The target is the flagellar secretion chaperone FliS from Marinagarivorans.

Target sequence: MAVAQTKAALVMQEQAEQLTSHQVISLLMDGAIERASGLIMAIHAGNDENRDILNAKLKAIINGLRQSLDFELGGAVAQNLASLYEYMIERLTVTEADQEQLLEAVTESRRLISEVKSGWDNMDLRVPDLAQGA

Starting binder sequence: SEEEEEEEEEEFDEEFDELAEDSGATNAPARRALYRLRKMWKNAKDDPETRRQLRGIFSGAAENFFGNEDFLERILEMLGDEDAALLYRLLRQ

The predicted pose of the binder on its target:
């Protein structure tokens, strides 16, 4: 009983640590999606000040996701995600002076981030790989 | 190899037609990005190496988030109050 509780506690602790990292990334993606949606609304409303603030915040969150990539552990997958994040940041930057093009860029970025988040959340990456956790 | 890269580009072109209907995106780079993203998640279901890479892709970077106070502070400032409070609670456990 005590040994079984100790093993269960260790598995739950590892899951909590993995869950925390997974939740942080999911939360950042939620934040980015929320900023992208707000940016679209600011463009439609003609609110230039809020538009510029939200575009800057969106790019910063995407860059934070990009800087969080571990290329040694993530390998080719990390390189693919880095390319996606770099594409989004570049599009949002080069279009920021043209409201119609910015609307297209942010709509693209929101779709791309939503796809990343959907896969991230559905992969259940919070379950430890016991072969690697040992 | 150049031959493997050429085959991958042809595979991308074939799958663009499938993705164009879902995405609504008209830009080829965005369609390519969606293709790569969906391929990555699809491969994770059947490829243990891809799953291992995905599990490692951010878990080793937790120290970069939590050990870099300037980066963390910028992210907290950029999130809305609700998201920042959640992130702060997660970081303090």
């Amino acid at each position: 009983m005590a040994v079984a509780q100790t093993k269960a506690a260790l598995v739950m602790q590892e899951q909590a640590e993995q869950l925390t990292s997974h939740q942080v990334i999911s939360l950042l993606m939620d934040g980015a999606i929320e900023r992208a949606s707000g940016l679209i609304m600011a463009i439609h409303a003609g609110n230039d000040e809020n538009r510029d603030i939200l575009n800057a915040k969106l790019k910063a969150i995407i860059n934070g996701l990009r800087q969080s990539l571990d290329f040694e552990l993530g390998g080719a997958v990390a390189q693919n995600l880095a390319s996606l994040y770099e594409y989004m940041i570049e599009r949002l930057t080069v279009t920021e002076a043209d409201q119609e093009q910015l609307l297209e860029a942010v709509t693209e970025s929101r779709r791309l981030i939503s796809e990343v988040k959907s896969g991230w959340d559905n992969m259940d990456l919070r379950v430890p790989d016991l072969a690697q956790g040992a | 190899s150049e031959e493997e890269e050429e085959e991958e580009e042809e595979e991308f072109d074939e799958e663009f037609d499938e993705l164009a209907e879902d995405s609504g995106a008209t830009n080829a780079p965005a369609r390519r990005a969606l293709y790569r993203l969906r391929k990555m998640w699809k491969n994770a279901k059947d490829d243990p190496e891809t799953r291992r890479q995905l599990r490692g892709i951010f878990s080793g970077a937790a120290e970069n988030f939590f050990g870099n106070e300037d980066f963390l502070e910028r992210i907290l400032e950029m999130l809305g109050d609700e998201d920042a409070a959640l992130l702060y609670r997660l970081l303090r456990q």

All structures and binding effects described here come from computation, not from measurement.

The first round changes Leu54 to Phe in the binder's third helix, where the leucine touches the target's Val77 and Met123. Predicted affinity is essentially unchanged, and the starting design stays. The ring keeps both partners and reaches Leu125, but a hydrogen bond to the target's Arg111 disappears elsewhere, perhaps offsetting the extra contact.

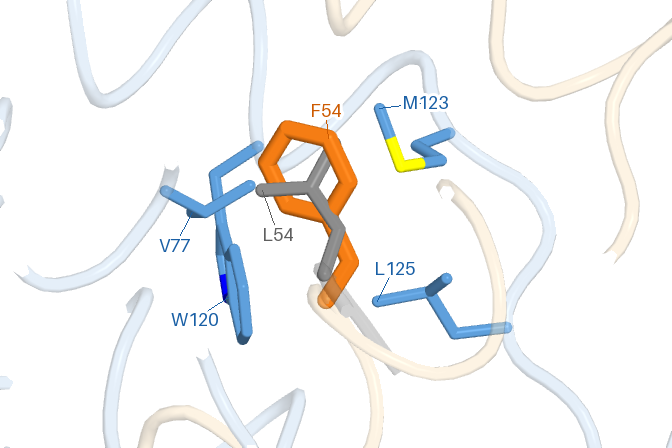
Leu54 to Phe, with the old side chain gray, the new one orange, and the target's Val77, Trp120, Met123 and Leu125 blue. Here and below, any dashes link polar atoms that lie close in one sampled model; some don't hold up in repeat predictions, and the text doesn't count them.

Round two pairs Ala61 to Leu in helix three with Asp83 to Leu in helix five. The alanine grazes the target's Ser68, and the aspartate has no steady partner. The result is a predicted gain, and both replacements are kept. Leu61 meets the target's Val24, Ile25 and Ser68, while Leu83 meets Leu27, Asp30 and Glu34. Added nonpolar contact and the removal of a negative charge near acidic residues could both help; neither replacement can be credited alone.

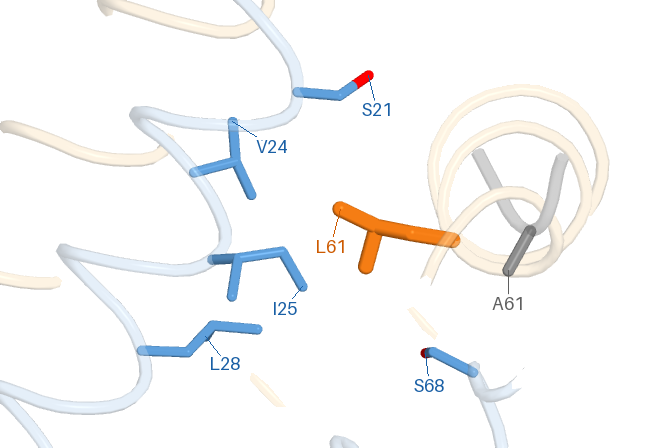
Ala61 to Leu, beside the target's Val24, Ile25 and Ser68.

Next comes Leu90 to Asn, at a helix-five position resting on the target's Gln23 and Val24. Predicted affinity falls, so leucine stays. No reliable bound arrangement emerges, but a small polar amide is probably a poor cover for valine.

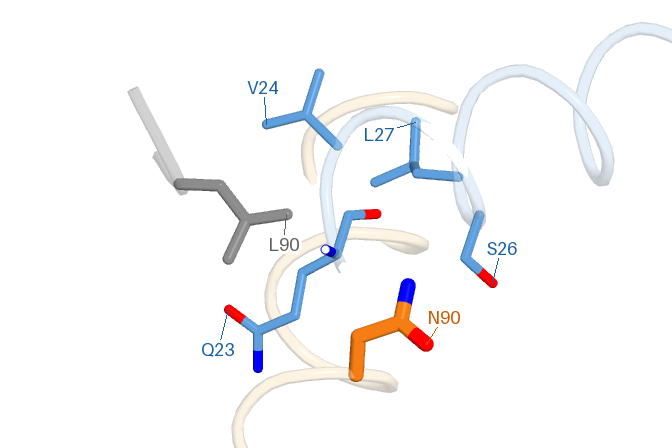
Leu90 to Asn, overlaid on the earlier pose near the target's Gln23 and Val24.

Round four tries Leu83 to Arg, where leucine contacts the target's Leu27, Asp30 and Glu34. The predicted effect is strongly negative, and the replacement is dropped. The binder cannot be placed with confidence. Although the nearby acids might seem to invite arginine, a compact nonpolar side chain may matter more.

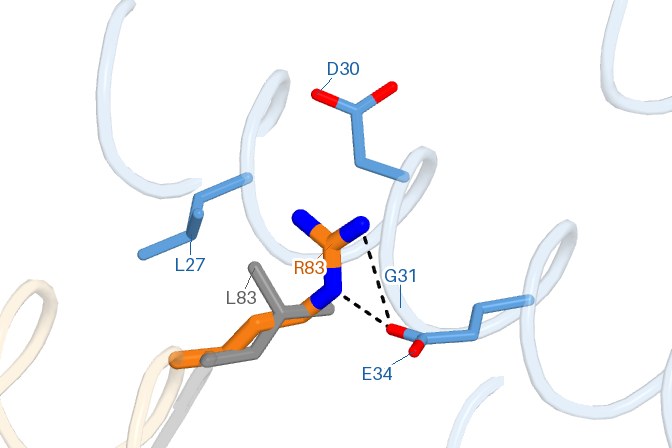
Leu83 to Arg, near the target's Leu27, Asp30 and Glu34.

Gly60 to Phe and Phe65 to Trp come together in helix three. The glycine forms a backbone hydrogen bond with the target's Ser68, and Phe65 touches Val24. A large predicted loss rules out the pair. The complex is too uncertain to read; either added bulk could crowd the interface.

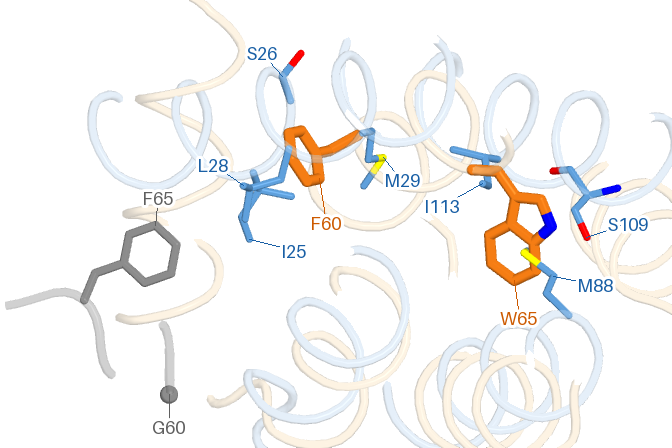
Gly60 to Phe and Phe65 to Trp, overlaid on the earlier pose with the target's Ile25, Leu28 and Met29.

Round six takes Arg55 to Phe, also in helix three, where arginine lies against the target's Leu125. Predicted affinity rises, making this the best design so far. The ring only brushes Leu125, so direct contact explains little. Small shifts may contribute, as the binder's Ala33, Met40 and Gln53 pick up the target's Leu84, Ala76 and Gly75, respectively.

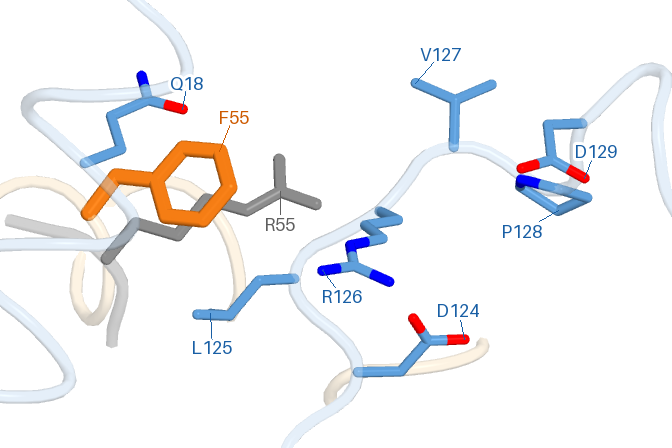
Arg55 to Phe, beside the target's loop from Asp124 to Asp129.

In helix two, round seven changes Trp41 to Phe. The tryptophan sits on the target's Gly119 and Trp120. Predicted affinity falls sharply, and tryptophan is retained. Phenylalanine keeps those partners and adds Met123, but the binder's Leu37 loses the target's Val77, and its Gln53 loses Gly74 and Gly75. The broader indole may better fill the space over Gly119 and so seat the neighboring residues.

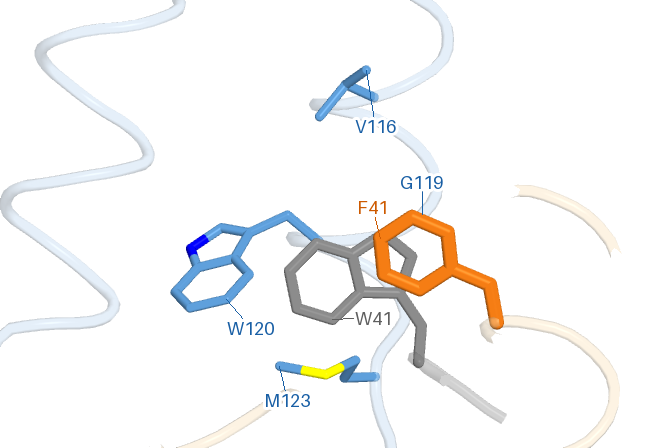
Trp41 to Phe, facing the target's Val116, Gly119, Trp120 and Met123.

Arg51 to Tyr alters a helix-three residue with no steady target contact. The predicted loss is large, so arginine stays. No trustworthy complex results, and the contacts offer no explanation.

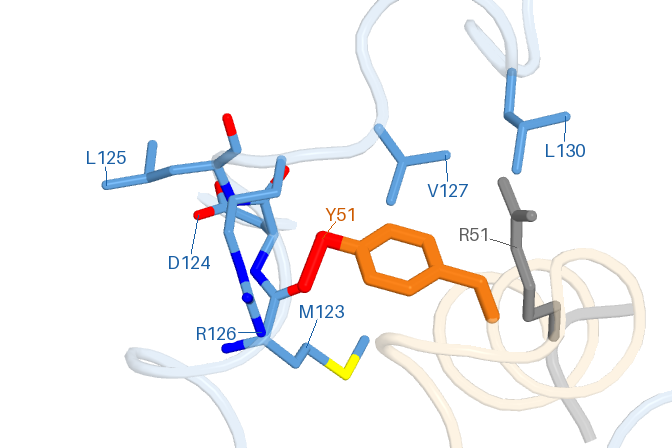
Arg51 to Tyr, near the target's Asp124, Leu125 and Arg126.

Round nine tests Leu54 to Trp, with leucine still against the target's Val77 and Met123. The predicted effect is negative, and the replacement is discarded. The indole adds the target's Trp120, while the binder's neighboring Gln53 loses Val77. A site that accepts phenylalanine may be too tight for tryptophan.

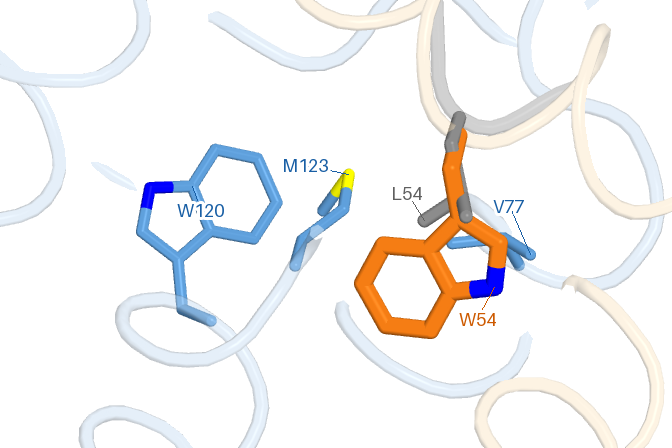
Leu54 to Trp, among the target's Val77, Trp120 and Met123.

Leu54 to Met follows, starting from the same contacts with the target's Val77 and Met123. Predicted affinity falls steeply, leaving leucine in place. The binder's placement becomes uncertain. Nonpolar character alone seems insufficient: the site may want a medium-sized side chain less flexible than methionine.

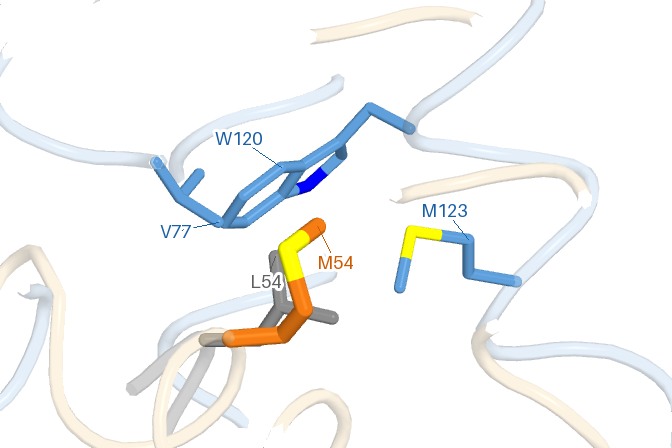
Leu54 to Met, with the target's Val77, Trp120 and Met123.

Round eleven combines Leu61 to Arg with Phe65 to Ile. Leu61 touches the target's Ser21, Val24, Ile25 and Ser68, and Phe65 touches Val24 and Leu28. The pair brings a large predicted loss and is set aside. No dependable complex is modelled. Putting a charge on this largely nonpolar patch and removing a ring from it are both plausible causes.

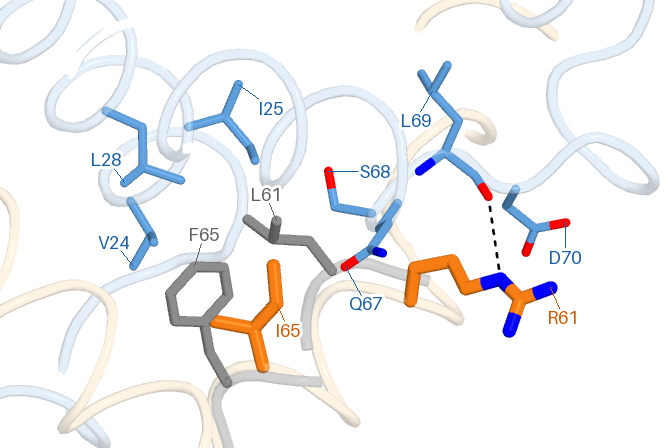
Leu61 to Arg and Phe65 to Ile, near the target's Val24, Ile25, Leu28 and Ser68.

Leu83 to Gln is next, with leucine now contacting the target's Asp30. The predicted effect is markedly negative, and leucine remains. Glutamine hydrogen-bonds to the target's Glu34, but the binder's Leu79 loses Ile61 and its Asn64 loses a bond to Ser68. Together with the arginine result, this suggests that an exposed polar interaction cannot replace leucine's packing.

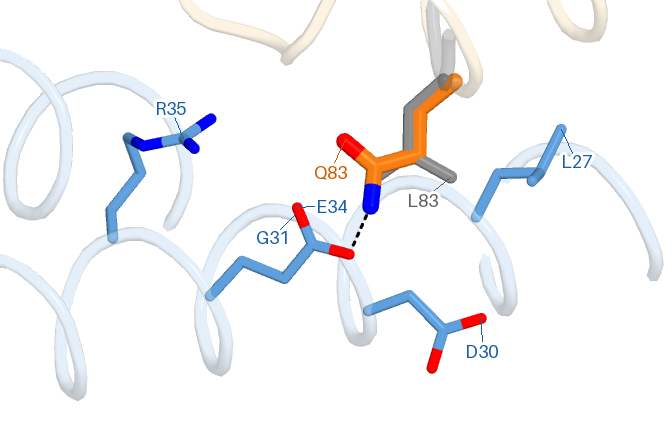
Leu83 to Gln, beside the target's Leu27, Asp30 and Glu34.

Round thirteen makes Leu79 to Val in the loop before helix five. Leucine touches the target's Leu28, Gly31 and Ile61, and its backbone hydrogen-bonds to Arg35. Predicted affinity falls, and the replacement is not kept. Valine preserves the bond and the Ile61 contact but seems too short to reach Leu28 and Gly31.

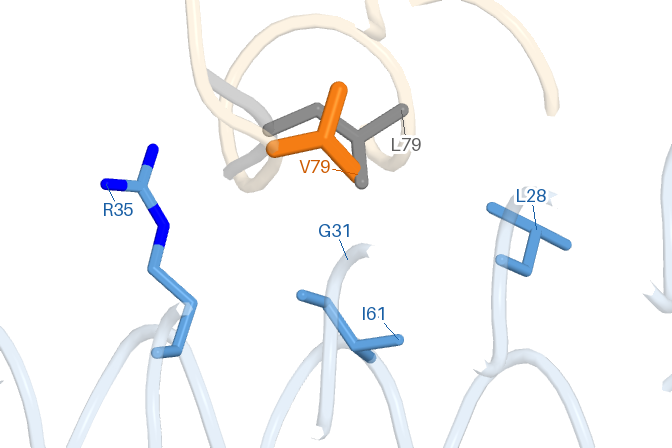
Leu79 to Val, among the target's Leu28, Gly31, Arg35 and Ile61.

Gln53 to Met is then paired with Phe58 to Trp, both in helix three. Gln53 lies on the target's Gly74, Gly75 and Val77, and Phe58 on Gln18, Ser21, His22, Trp120 and Met123. A predicted loss leaves the best design so far unchanged. Met53 gives up Gly75, and Trp58 touches only Ile25 and Trp120. Either poorer fit could be responsible.

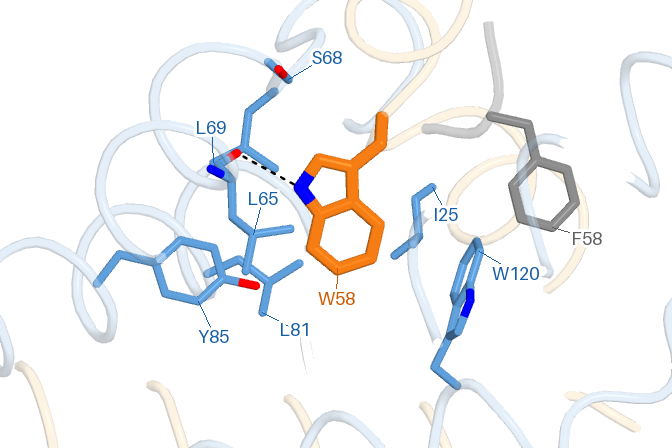
Phe58 to Trp, with the old binder overlaid on the new pose near the target's Ile25, Leu81 and Trp120.

Round fifteen joins Ala30 to Val, in helix two against the target's Tyr87, with Phe58 to Leu, where the ring has the partners just described. The predicted effect is heavily negative, and neither is adopted. With no credible complex, crowding at Tyr87 cannot be distinguished from the cost of losing the ring.

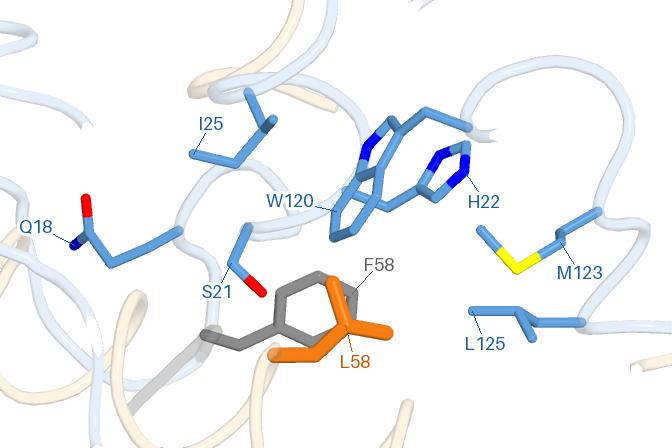
Phe58 to Leu, near the target's Gln18, Ser21, His22 and Trp120.

Ile57 to Ala in helix three comes with Met78 to Ala in helix four. Ile57 contacts the target's Leu69, Val77, Ala78, Leu81 and Trp120; Met78 contacts Lys57, Ala60 and Ile61 and bonds to Arg35 through its backbone. The predicted gain is large, and both are carried forward.

The binder's Ala57 touches the target's Val77 and forms a backbone hydrogen bond with Asp70, while its Ala78 keeps the old partners except Ala60. The binder's Phe58 leaves the target's Ser21 and His22 for Leu65, Ser68 and Leu69. Removing the isoleucine plausibly lets this ring settle into a nonpolar pocket, though the two replacements are not tested separately.

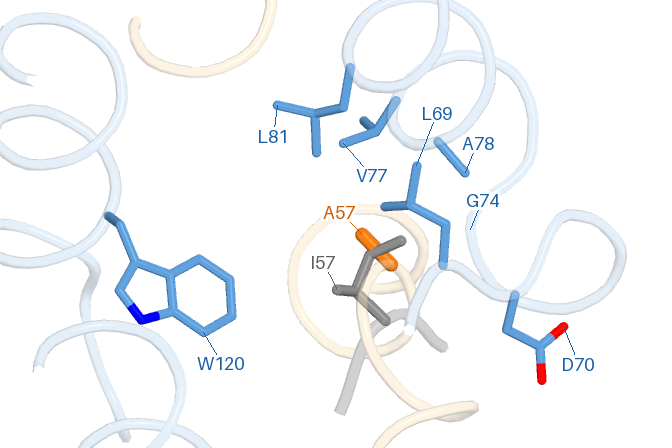
Ile57 to Ala, near the target's Leu69, Asp70, Val77, Leu81 and Trp120.

Round seventeen tries Ile75 to Phe in helix four, where isoleucine lightly contacts the target's Leu28, Ala60, Ile61 and Gly64. Predicted affinity falls, so isoleucine stays. The ring presses more firmly on Leu28, Ile61 and Gly64, but the binder's Arg51 loses a hydrogen bond to the target's Arg126, and its Phe58 loses Ser68. The bulk may nudge the binder out of position.

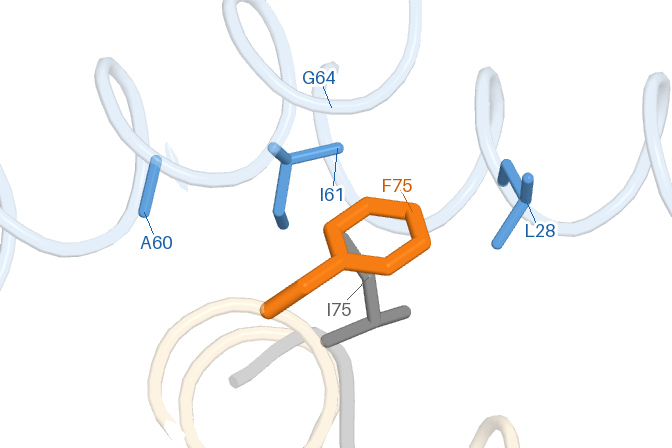
Ile75 to Phe, facing the target's Leu28, Ala60, Ile61 and Gly64.

Phe58 to Leu returns, this time with Leu86 to Phe in helix five. Phe58 now sits among the target's Ile25, Leu65, Ser68, Leu69, Leu81, Tyr85 and Trp120, while Leu86 skims Leu27. The predicted effect is negative, and both are dropped. Phe86 rests on Leu27, but Leu58 retains only Ile25, Leu81 and Trp120, and the binder's Arg51 loses its bonds to the target's Asp124 and Arg126. An underfilled pocket is a likely cause, though Phe86 may contribute.

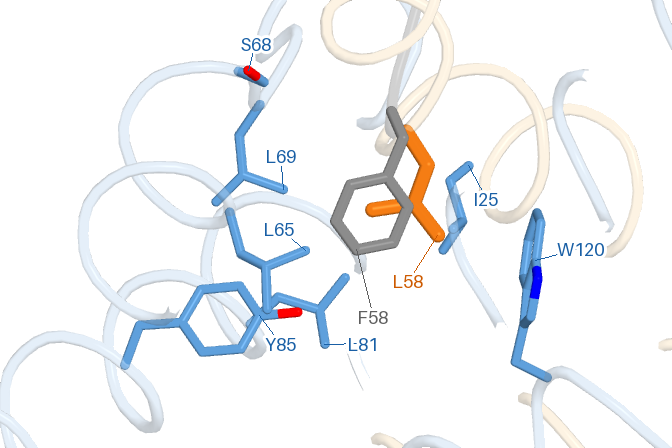
Phe58 to Leu, surrounded by the target's Ile25, Leu65, Leu69, Leu81, Tyr85 and Trp120.

Round nineteen changes Gly60 to Lys, where glycine offers just its backbone hydrogen bond to the target's Ser68. Predicted affinity rises, and lysine is kept. It preserves that bond and lies along the target's Ser68, Leu69 and Asp70. Its flexible chain probably adds contact and brings a favorable charge near Asp70, although no salt bridge is modelled.

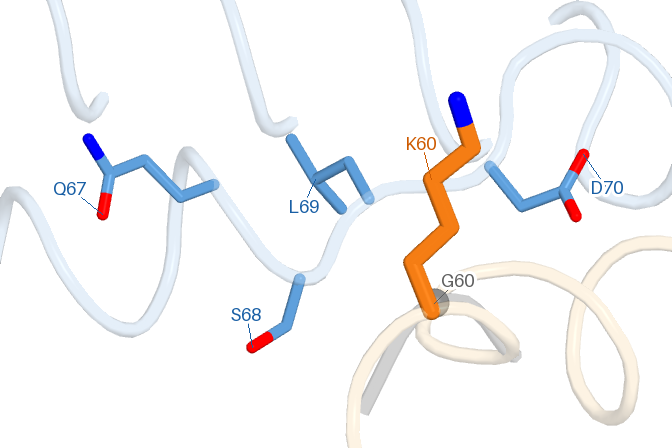
Gly60 to Lys, alongside the target's Gln67, Ser68, Leu69 and Asp70.

This is the best design overall, with a confidently modelled interface and a large predicted gain over the start. It carries Arg55 to Phe, Ile57 to Ala, Gly60 to Lys, Ala61 to Leu, Met78 to Ala and Asp83 to Leu.

Final binder sequence: SEEEEEEEEEEFDEEFDELAEDSGATNAPARRALYRLRKMWKNAKDDPETRRQLFGAFSKLAENFFGNEDFLERILEALGDELAALLYRLLRQ

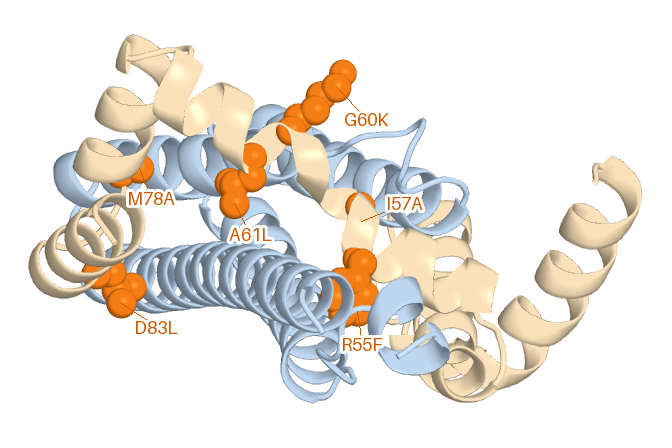
The final complex, with the target pale blue, the binder pale orange and the side chains that differ from the start as orange spheres.

The predictions favor a broad nonpolar interface with closely matched side chains. At its center, the binder's Phe58 fills the pocket lined by the target's Ile25, Leu65, Leu69, Leu81, Tyr85 and Trp120, with alanine at binder position 57 apparently leaving it room. On one side, binder position 41 prefers tryptophan over the target's Gly119, and position 54 takes leucine or phenylalanine against Val77 and Met123. On the other, the binder's Leu61, Phe65, Leu79, Leu83 and Leu90 cover the target's helix from Ser21 to Asp30, with Ala78 beside the target's Ile61.

Around the rim, the predictions favor Phe55 near the target's Leu125, Lys60 near Asp70, and Arg51, which forms a salt bridge with Asp124 in the final model. Backbone hydrogen bonds to the target's Arg35, Ser68 and Asp70 complete the fit. The modelled results argue against polar replacements for the binder's Leu83 and Leu90, smaller side chains at 41 and 79, tryptophan or methionine at 54, and phenylalanine at 75. Changes to Phe58 and Phe65 also merit caution, although their predicted losses all come in paired replacements.